Picture a tyrosine on an exposed loop of the target, the only tyrosine at this binding site. Its ring offers a flat nonpolar face and its hydroxyl can hydrogen-bond, so a binder can treat it as greasy, polar or both. It belongs to a PTS EIIB type-3 domain-containing protein from Weissella kandleri, of a family that relays phosphate during sugar uptake in bacteria. Every structure and every binding outcome in these notes comes from computation, not from an experiment.

Target sequence: MADQRVMLVGVPGLSTTLFMEDLKSTAKQQGHFYEISIVSTDQLADALSDVQPEVVLALPMVAYQWDTINQVLDQHDLPGALLDMHEFGNIQQEKLVNLIENLTA

Starting binder, a 93-residue minibinder: MSSKEYRKEIFEEFAKLINRANKILEKAVKLGIDEKMEKEHEEFLEAFDFFLAFLFKNDPVESSEEVFEDFLKLVKEFKKFLDEFEKLVKENE

Modelled complex:
């Protein structure tokens, strides 16, 4: 099984914690073991040096910062996506695992 | 209109509120309101987070009528928080 380092860009809180827990669980059910980190947009550049994620996902609460986030990802040659409400909701987590795997393939 | 079609419309109204929330957050940061009015900014972020957390335990389109009615109340309440925060940002333009 492959380990993946996934970085979430968002705002610390209950929704982000629940999202991370559900994503880890859904990935595990599909045979993927994710190490997930959560950072703010301001922390992103420094965190990329420390954590070295393979993919970065921006959550809905930071959608307005996506241009900034994506510019940092391009500078580090990292794949990423901005998640909309359909991708963020619990019922779409299987599709999200597929998205992550496609982005890191 | 079917109940499922109506529920999808309400979900899309919530998604539009999230778009509005992001637009006003961008403006608030440009005006320095996240620092100048830190308490009000944090209270809005807490409300935004609370309403997003609902979606991890509930599917408002496919759920019971009771859960959907709770979702309707949450959408109305989030709109109130958003209206109040937009007014604050506009007053500090």
């Amino acid at each position: 099984m492959a380990d993946q380092r996934v970085m979430l860009v968002g705002v610390p809180g209950l929704s982000t914690t629940l999202f991370m827990e559900d994503l880890k669980s859904t990935a595990k059910q599909q045979g993927h073991f994710y190490e997930i980190s959560i950072v703010s947009t301001d922390q992103l550049a420094d965190a990329l040096s420390d954590v070295q994620p393979e993919v970065v996902l921006a959550l809905p609460m930071v959608a307005y910062q996506w241009d900034t986030i994506n510019q940092v990802l391009d500078q580090h040659d990292l794949p990423g996506a901005l998640l909309d409400m359909h991708e963020f909701g619990n019922i779409q987590q299987e599709k999200l695992v597929n998205l992550i795997e496609n982005l890191t393939a | 209109m079917s109940s499922k079609e109506y529920r999808k419309e309400i979900f899309e109204e919530f998604a539009k509120l999230i778009n509005r929330a992001n637009k006003i957050l961008e403006k608030a940061v440009k005006l320095g309101i996240d620092e100048k009015m830190e308490k009000e900014h944090e209270e809005f972020l807490e409300a935004f987070d609370f309403f997003l957390a609902f979606l991890f335990k509930n599917d408002p389109v496919e759920s019971s009528e009771e859960v959907f009615e709770d979702f309707l109340k949450l959408v109305k309440e989030f709109k109130k928080f958003l209206d109040e925060f937009e007014k604050l940002v506009k007053e500090n333009e």

The tyrosine is Y64 of the target. Its loop also presents P60, M61, V62 and A63. Nearby are the target's M85, H86 and F88, and a helix start around L14 and S15. Two binder helices cover this surface. On helix 1, F11, A15 and I18 lie against M85, while N22, L25, E26 and V29 reach Y64. On helix 2, F48 and L52 meet M61, D49 hydrogen-bonds at S15, and F56 sits among L18, F19 and F88. Each mutant below is compared with the reference, the best design so far. Try to guess each outcome from the heading before reading on.

## N22S

N22S vs. the reference, predicted binding: advantage to the reference, which stays. In the reference, binder N22 on helix 1 hydrogen-bonds through its side chain to the backbone of target P60, A63 and Y64. S22 keeps only the bond to Y64. Serine is shorter and has no amide group, which probably explains why it cannot replace the full set.

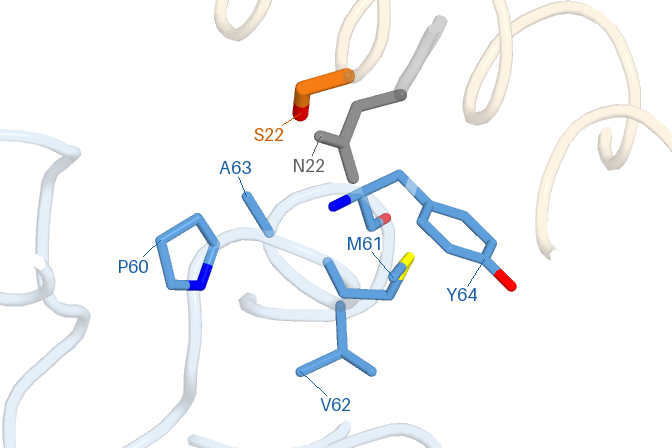
Close-up of N22S, with the old side chain in gray, the new one in orange and target residues P60, M61, V62, A63 and Y64 in blue. Throughout, dashed lines are the polar contacts of just the one model drawn; the text follows the consensus of the predictions, so the two can differ.

## L52M

Introducing L52M into the binder raises its predicted affinity for the target, and this mutant becomes the new reference. Position 52 is on helix 2, where leucine touches target M61, M85 and F88. Methionine keeps M61 and F88, adds P60 and gives up M85. It is nonpolar like leucine but longer and more flexible, which may suit this uneven, greasy patch.

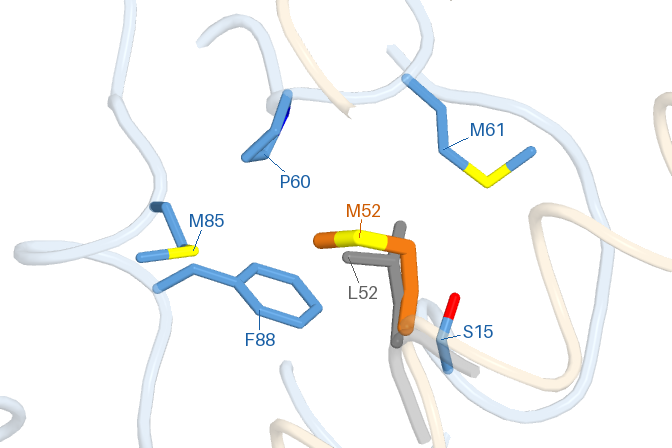
Close-up of L52M beside target residues S15, P60, M61, M85 and F88.

## L25D + E26R

As for L25D + E26R, the binder ends up binding far worse by prediction, and the reference stands. Both positions are on helix 1, and both original side chains lie against target Y64. In the mutant, neither new side chain can be placed with confidence. Putting a charge where leucine met an aromatic ring is a likely part of the problem, but this pair cannot divide the blame.

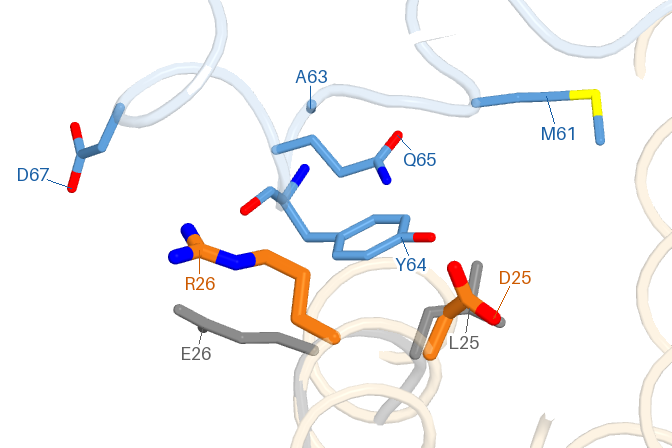
Close-up of E26R and L25D, laid onto the earlier design's pose, with target residues M61, A63, Y64, Q65 and D67.

## F11L + D49E

All told, the F11L + D49E variant is predicted to bind the target much more weakly, so the reference is kept. On helix 1, F11 packs against target M85 and H86; L11 retains only M85. On helix 2, E49 still hydrogen-bonds to the S15 side chain and to the backbone of L14 and S15, but it trades contact with M61 for contact with V11. Glutamate carries the same charge on a longer side chain, so a poorer fit is possible. The two mutations are not separated here.

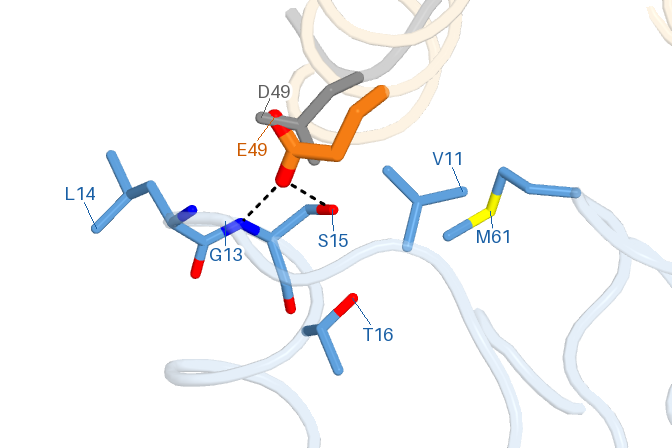
Close-up of D49E with target residues V11, G13, L14, S15, T16 and M61.

## E26I

E26I likely makes the binder, relative to the reference, a much looser binder, and it is not carried forward. The glutamate on helix 1 rests against target Y64, whereas the model finds no dependable position for isoleucine. The swap removes a charge and adds a greasy, branched side chain, which suggests that being nonpolar is not enough beside this tyrosine.

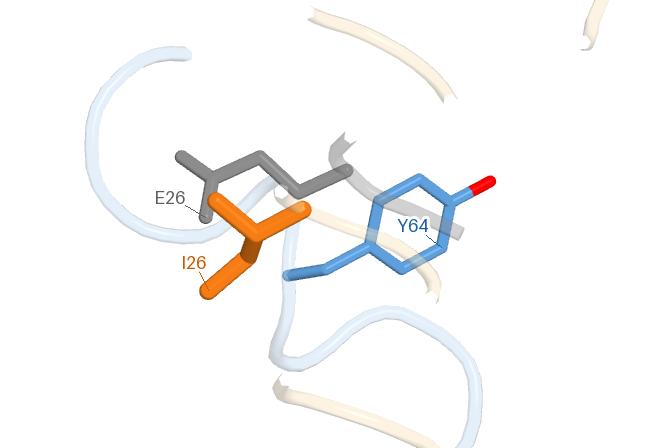
Close-up of E26I with target residue Y64.

## L25R

With L25R in place, the binder is predicted to bind the target far more loosely, and the reference remains. This result is instructive because R25 still packs against target Y64 and even gains a hydrogen bond to it. Elsewhere, binder N22 loses its bond to the backbone of A63, E26 leaves Y64 and D49 leaves M61. Perhaps the bulky, charged arginine disturbs its neighbors; one new hydrogen bond does not make up for that.

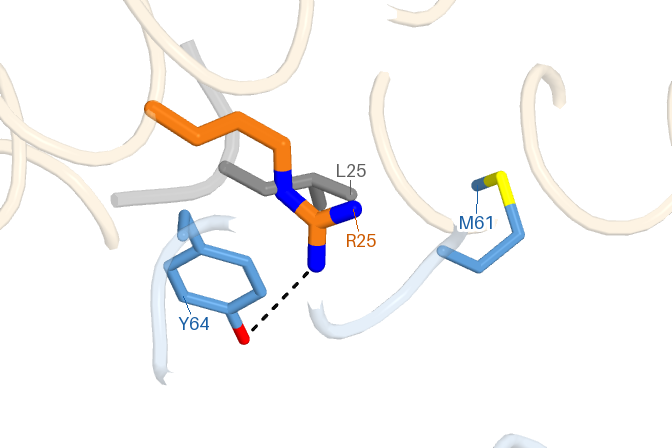
Close-up of L25R with target residues M61 and Y64.

## N22D + A53G

N22D + A53G vs. the reference, predicted binding: a large advantage to the reference, which is retained. N22 is the helix 1 residue that bonds to the target's loop backbone; A53, on helix 2, sits against L14 and S15. Neither replacement has a trustworthy placement. Aspartate is close to asparagine in size but swaps the amide for a negative charge, a plausible reason for trouble at 22. What A53G contributes cannot be told from this mutant.

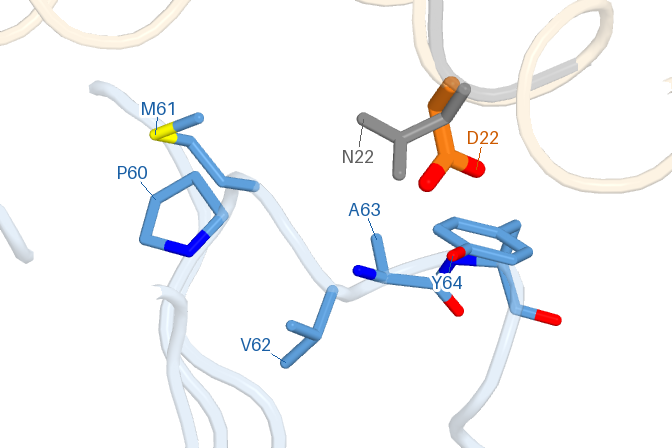
Close-up of N22D, laid onto the earlier design's pose, with target residues P60, M61, V62, A63 and Y64.

## D34P

Introducing D34P into the binder roughly keeps its predicted affinity for the target, and the reference does not change. Position 34 is in the loop joining the two helices, and neither aspartate nor proline makes a lasting contact with the target. A near-tie is unsurprising so far from the interface.

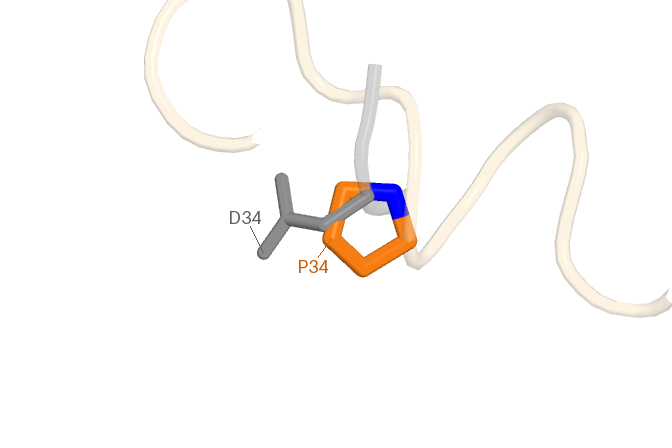
Close-up of D34P, with no target residue close enough to be drawn.

## N19D

As for N19D, the binder ends up binding better by prediction, and N19D joins L52M in the new reference. Position 19 is on helix 1, yet it has no steady contact with the target before or after the mutation. The change adds a negative charge, but the contacts do not show why that helps.

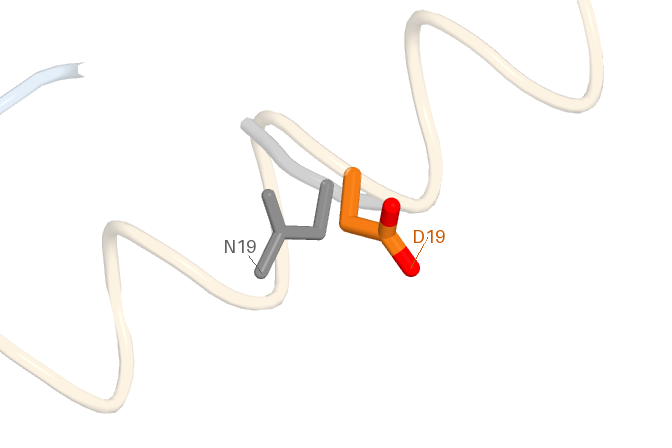
Close-up of N19D, with no target residue close enough to be drawn.

## F48M

All told, the F48M variant is predicted to bind the target much more weakly, and the reference holds. Position 48 is on helix 2, and both side chains pack on target M61. The mutant loses contacts elsewhere: D49 with M61, L55 with M85, and a backbone hydrogen bond between F56 and N90. Methionine lacks phenylalanine's rigid aromatic ring, which may be what this spot relies on.

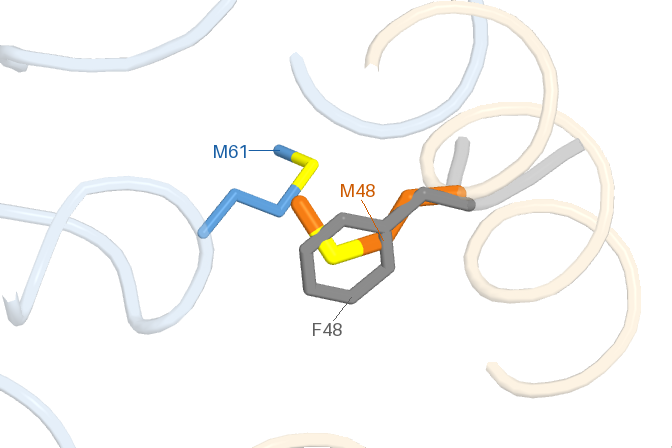
Close-up of F48M with target residue M61.

## N22T

N22T likely makes the binder, relative to the reference, a much looser binder, so N22 stays. Threonine only grazes target Y64, and all of asparagine's hydrogen bonds to the loop backbone are gone. Binder E12 also loses its bond to H86. Like serine, threonine offers a hydroxyl but no amide, and the predicted penalty is again consistent with that.

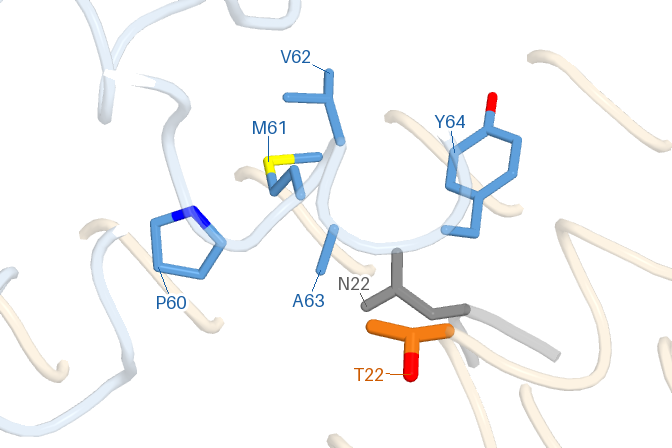
Close-up of N22T with target residues P60, M61, V62, A63 and Y64.

## F11M

With F11M adopted, the binder is predicted to bind the target about as before, and the reference is unchanged. At this helix 1 position, phenylalanine packs on target M85 and H86, while methionine has only a light touch on M85. The backbone of F56 gains a hydrogen bond to N90, which might offset some of the loss. Position 11 appears to tolerate a flexible nonpolar side chain.

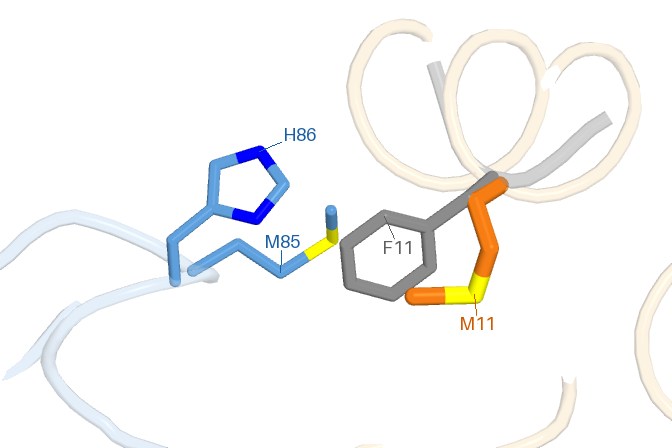
Close-up of F11M with target residues M85 and H86.

## L45H + F56M

L45H + F56M vs. the reference, predicted binding: advantage to the reference, which stays in place. Both positions are on helix 2. L45 has a marginal contact with target M61, and H45 makes equally slight ones with V11 and Y64. M56 keeps L18, F19, D22 and F88 and adds S15, but loses G89, N90 and the backbone hydrogen bond to N90. Losing the aromatic ring at 56 may matter, though the histidine could share the blame.

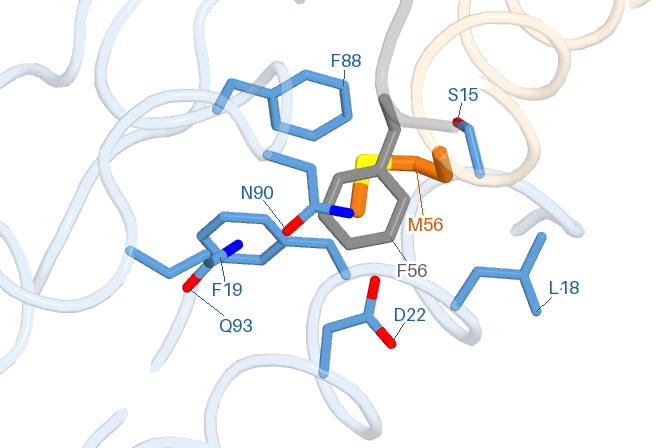
Close-up of F56M with target residues S15, L18, F19, D22, F88, N90 and Q93.

## A53Y

Introducing A53Y into the binder lowers its predicted affinity for the target, and alanine is kept. On helix 2, A53 packs against target L14 and S15. Tyrosine holds both and adds L18, so here more contact comes with weaker predicted binding. The likeliest reason is size: a large ring has replaced a very small side chain.

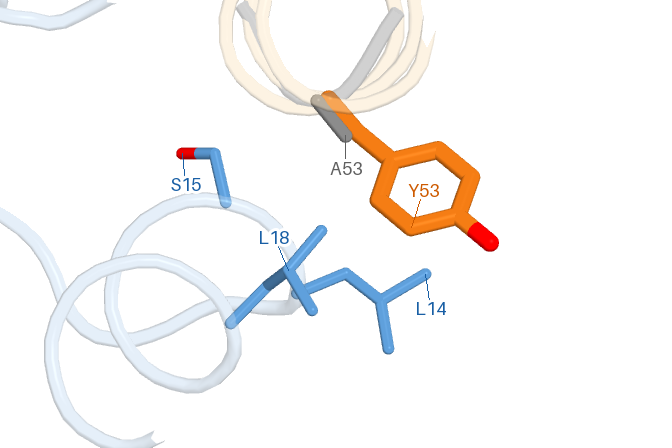
Close-up of A53Y with target residues L14, S15 and L18.

## E26K

As for E26K, the binder ends up binding worse by prediction, and the reference keeps its glutamate. Lysine on helix 1 still lies against target Y64, just as glutamate does. What changes is the sign of the charge, so a preference for an acid is a reasonable inference, although no contact shows a partner for it.

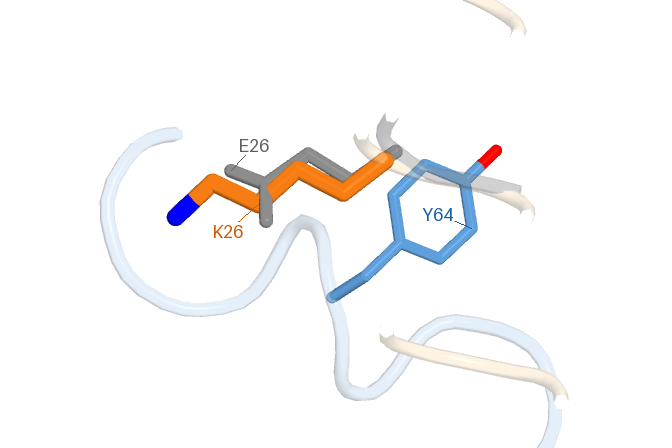
Close-up of E26K with target residue Y64.

## K4R

All told, the K4R variant is predicted to bind the target no differently, and the reference is not replaced. Position 4, near the start of helix 1, has no steady contact with the target in either form. Lysine and arginine are both long and positively charged, so little was altered.

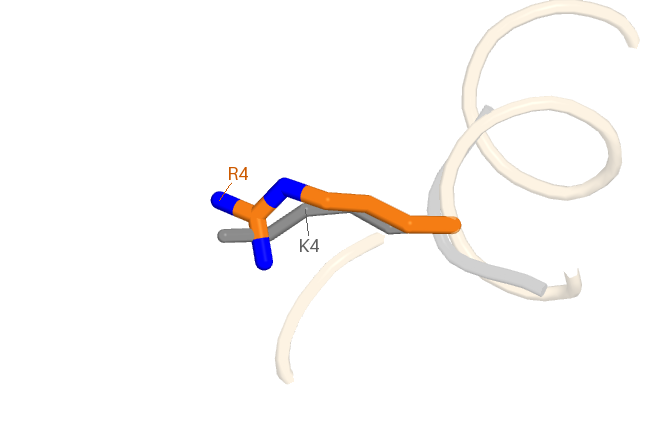
Close-up of K4R, with no target residue close enough to be drawn.

## I18V + D34P

I18V + D34P likely makes the binder, relative to the reference, a tighter binder, and the pair is carried forward. On helix 1, V18 packs on target M85 as I18 did, with a slightly smaller nonpolar side chain. P34, in the loop, still touches nothing on the target. M52 gains M85, while F56 loses its backbone bond to N90. D34P alone was nearly neutral in an earlier reference, which points toward I18V, but I18V was never tested by itself.

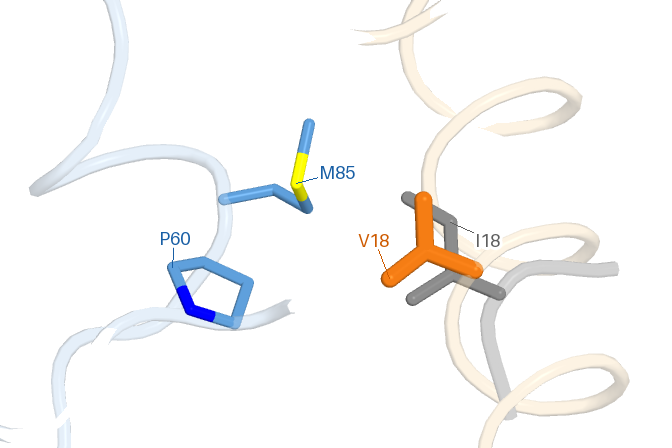
Close-up of I18V with target residues P60 and M85.

## The final design

The last reference is the overall best. It carries I18V, N19D, D34P and L52M, and it is predicted to bind far better than the starting design.

Final binder: MSSKEYRKEIFEEFAKLVDRANKILEKAVKLGIPEKMEKEHEEFLEAFDFFMAFLFKNDPVESSEEVFEDFLKLVKEFKKFLDEFEKLVKENE

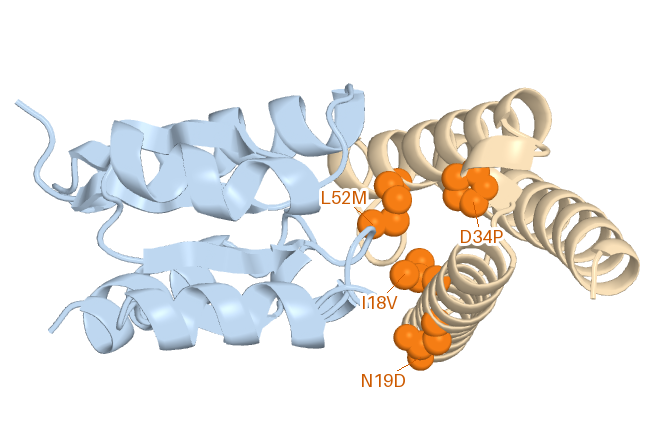
The whole final complex, with the target in pale blue, the binder in pale orange and the side chains that differ from the start as orange spheres.

## What this target wants from a binder

The predictions favor keeping asparagine at 22, where its side chain bonds to the backbone of the target's P60–Y64 loop. Serine and threonine both do worse there, and aspartate does too, though only alongside A53G. Beside Y64, they favor leucine at 25 and glutamate at 26. Avoid arginine at 25, and avoid isoleucine or lysine at 26.

Around M61, M85 and F88, the favored side chains are nonpolar, but shape matters: methionine at 52, phenylalanine at 48 and probably valine at 18. Position 11 is more forgiving, since methionine does about as well as phenylalanine. Keeping phenylalanine at 56 and aspartate at 49 is sensible, but each was changed only together with another residue. At 53, near L14 and S15, small alanine is favored over bulky tyrosine.

Away from the interface, K4R and D34P change little, yet N19D helps without a visible contact. Two habits follow: do not judge a mutation by its contacts alone, and test paired mutations separately before crediting either one.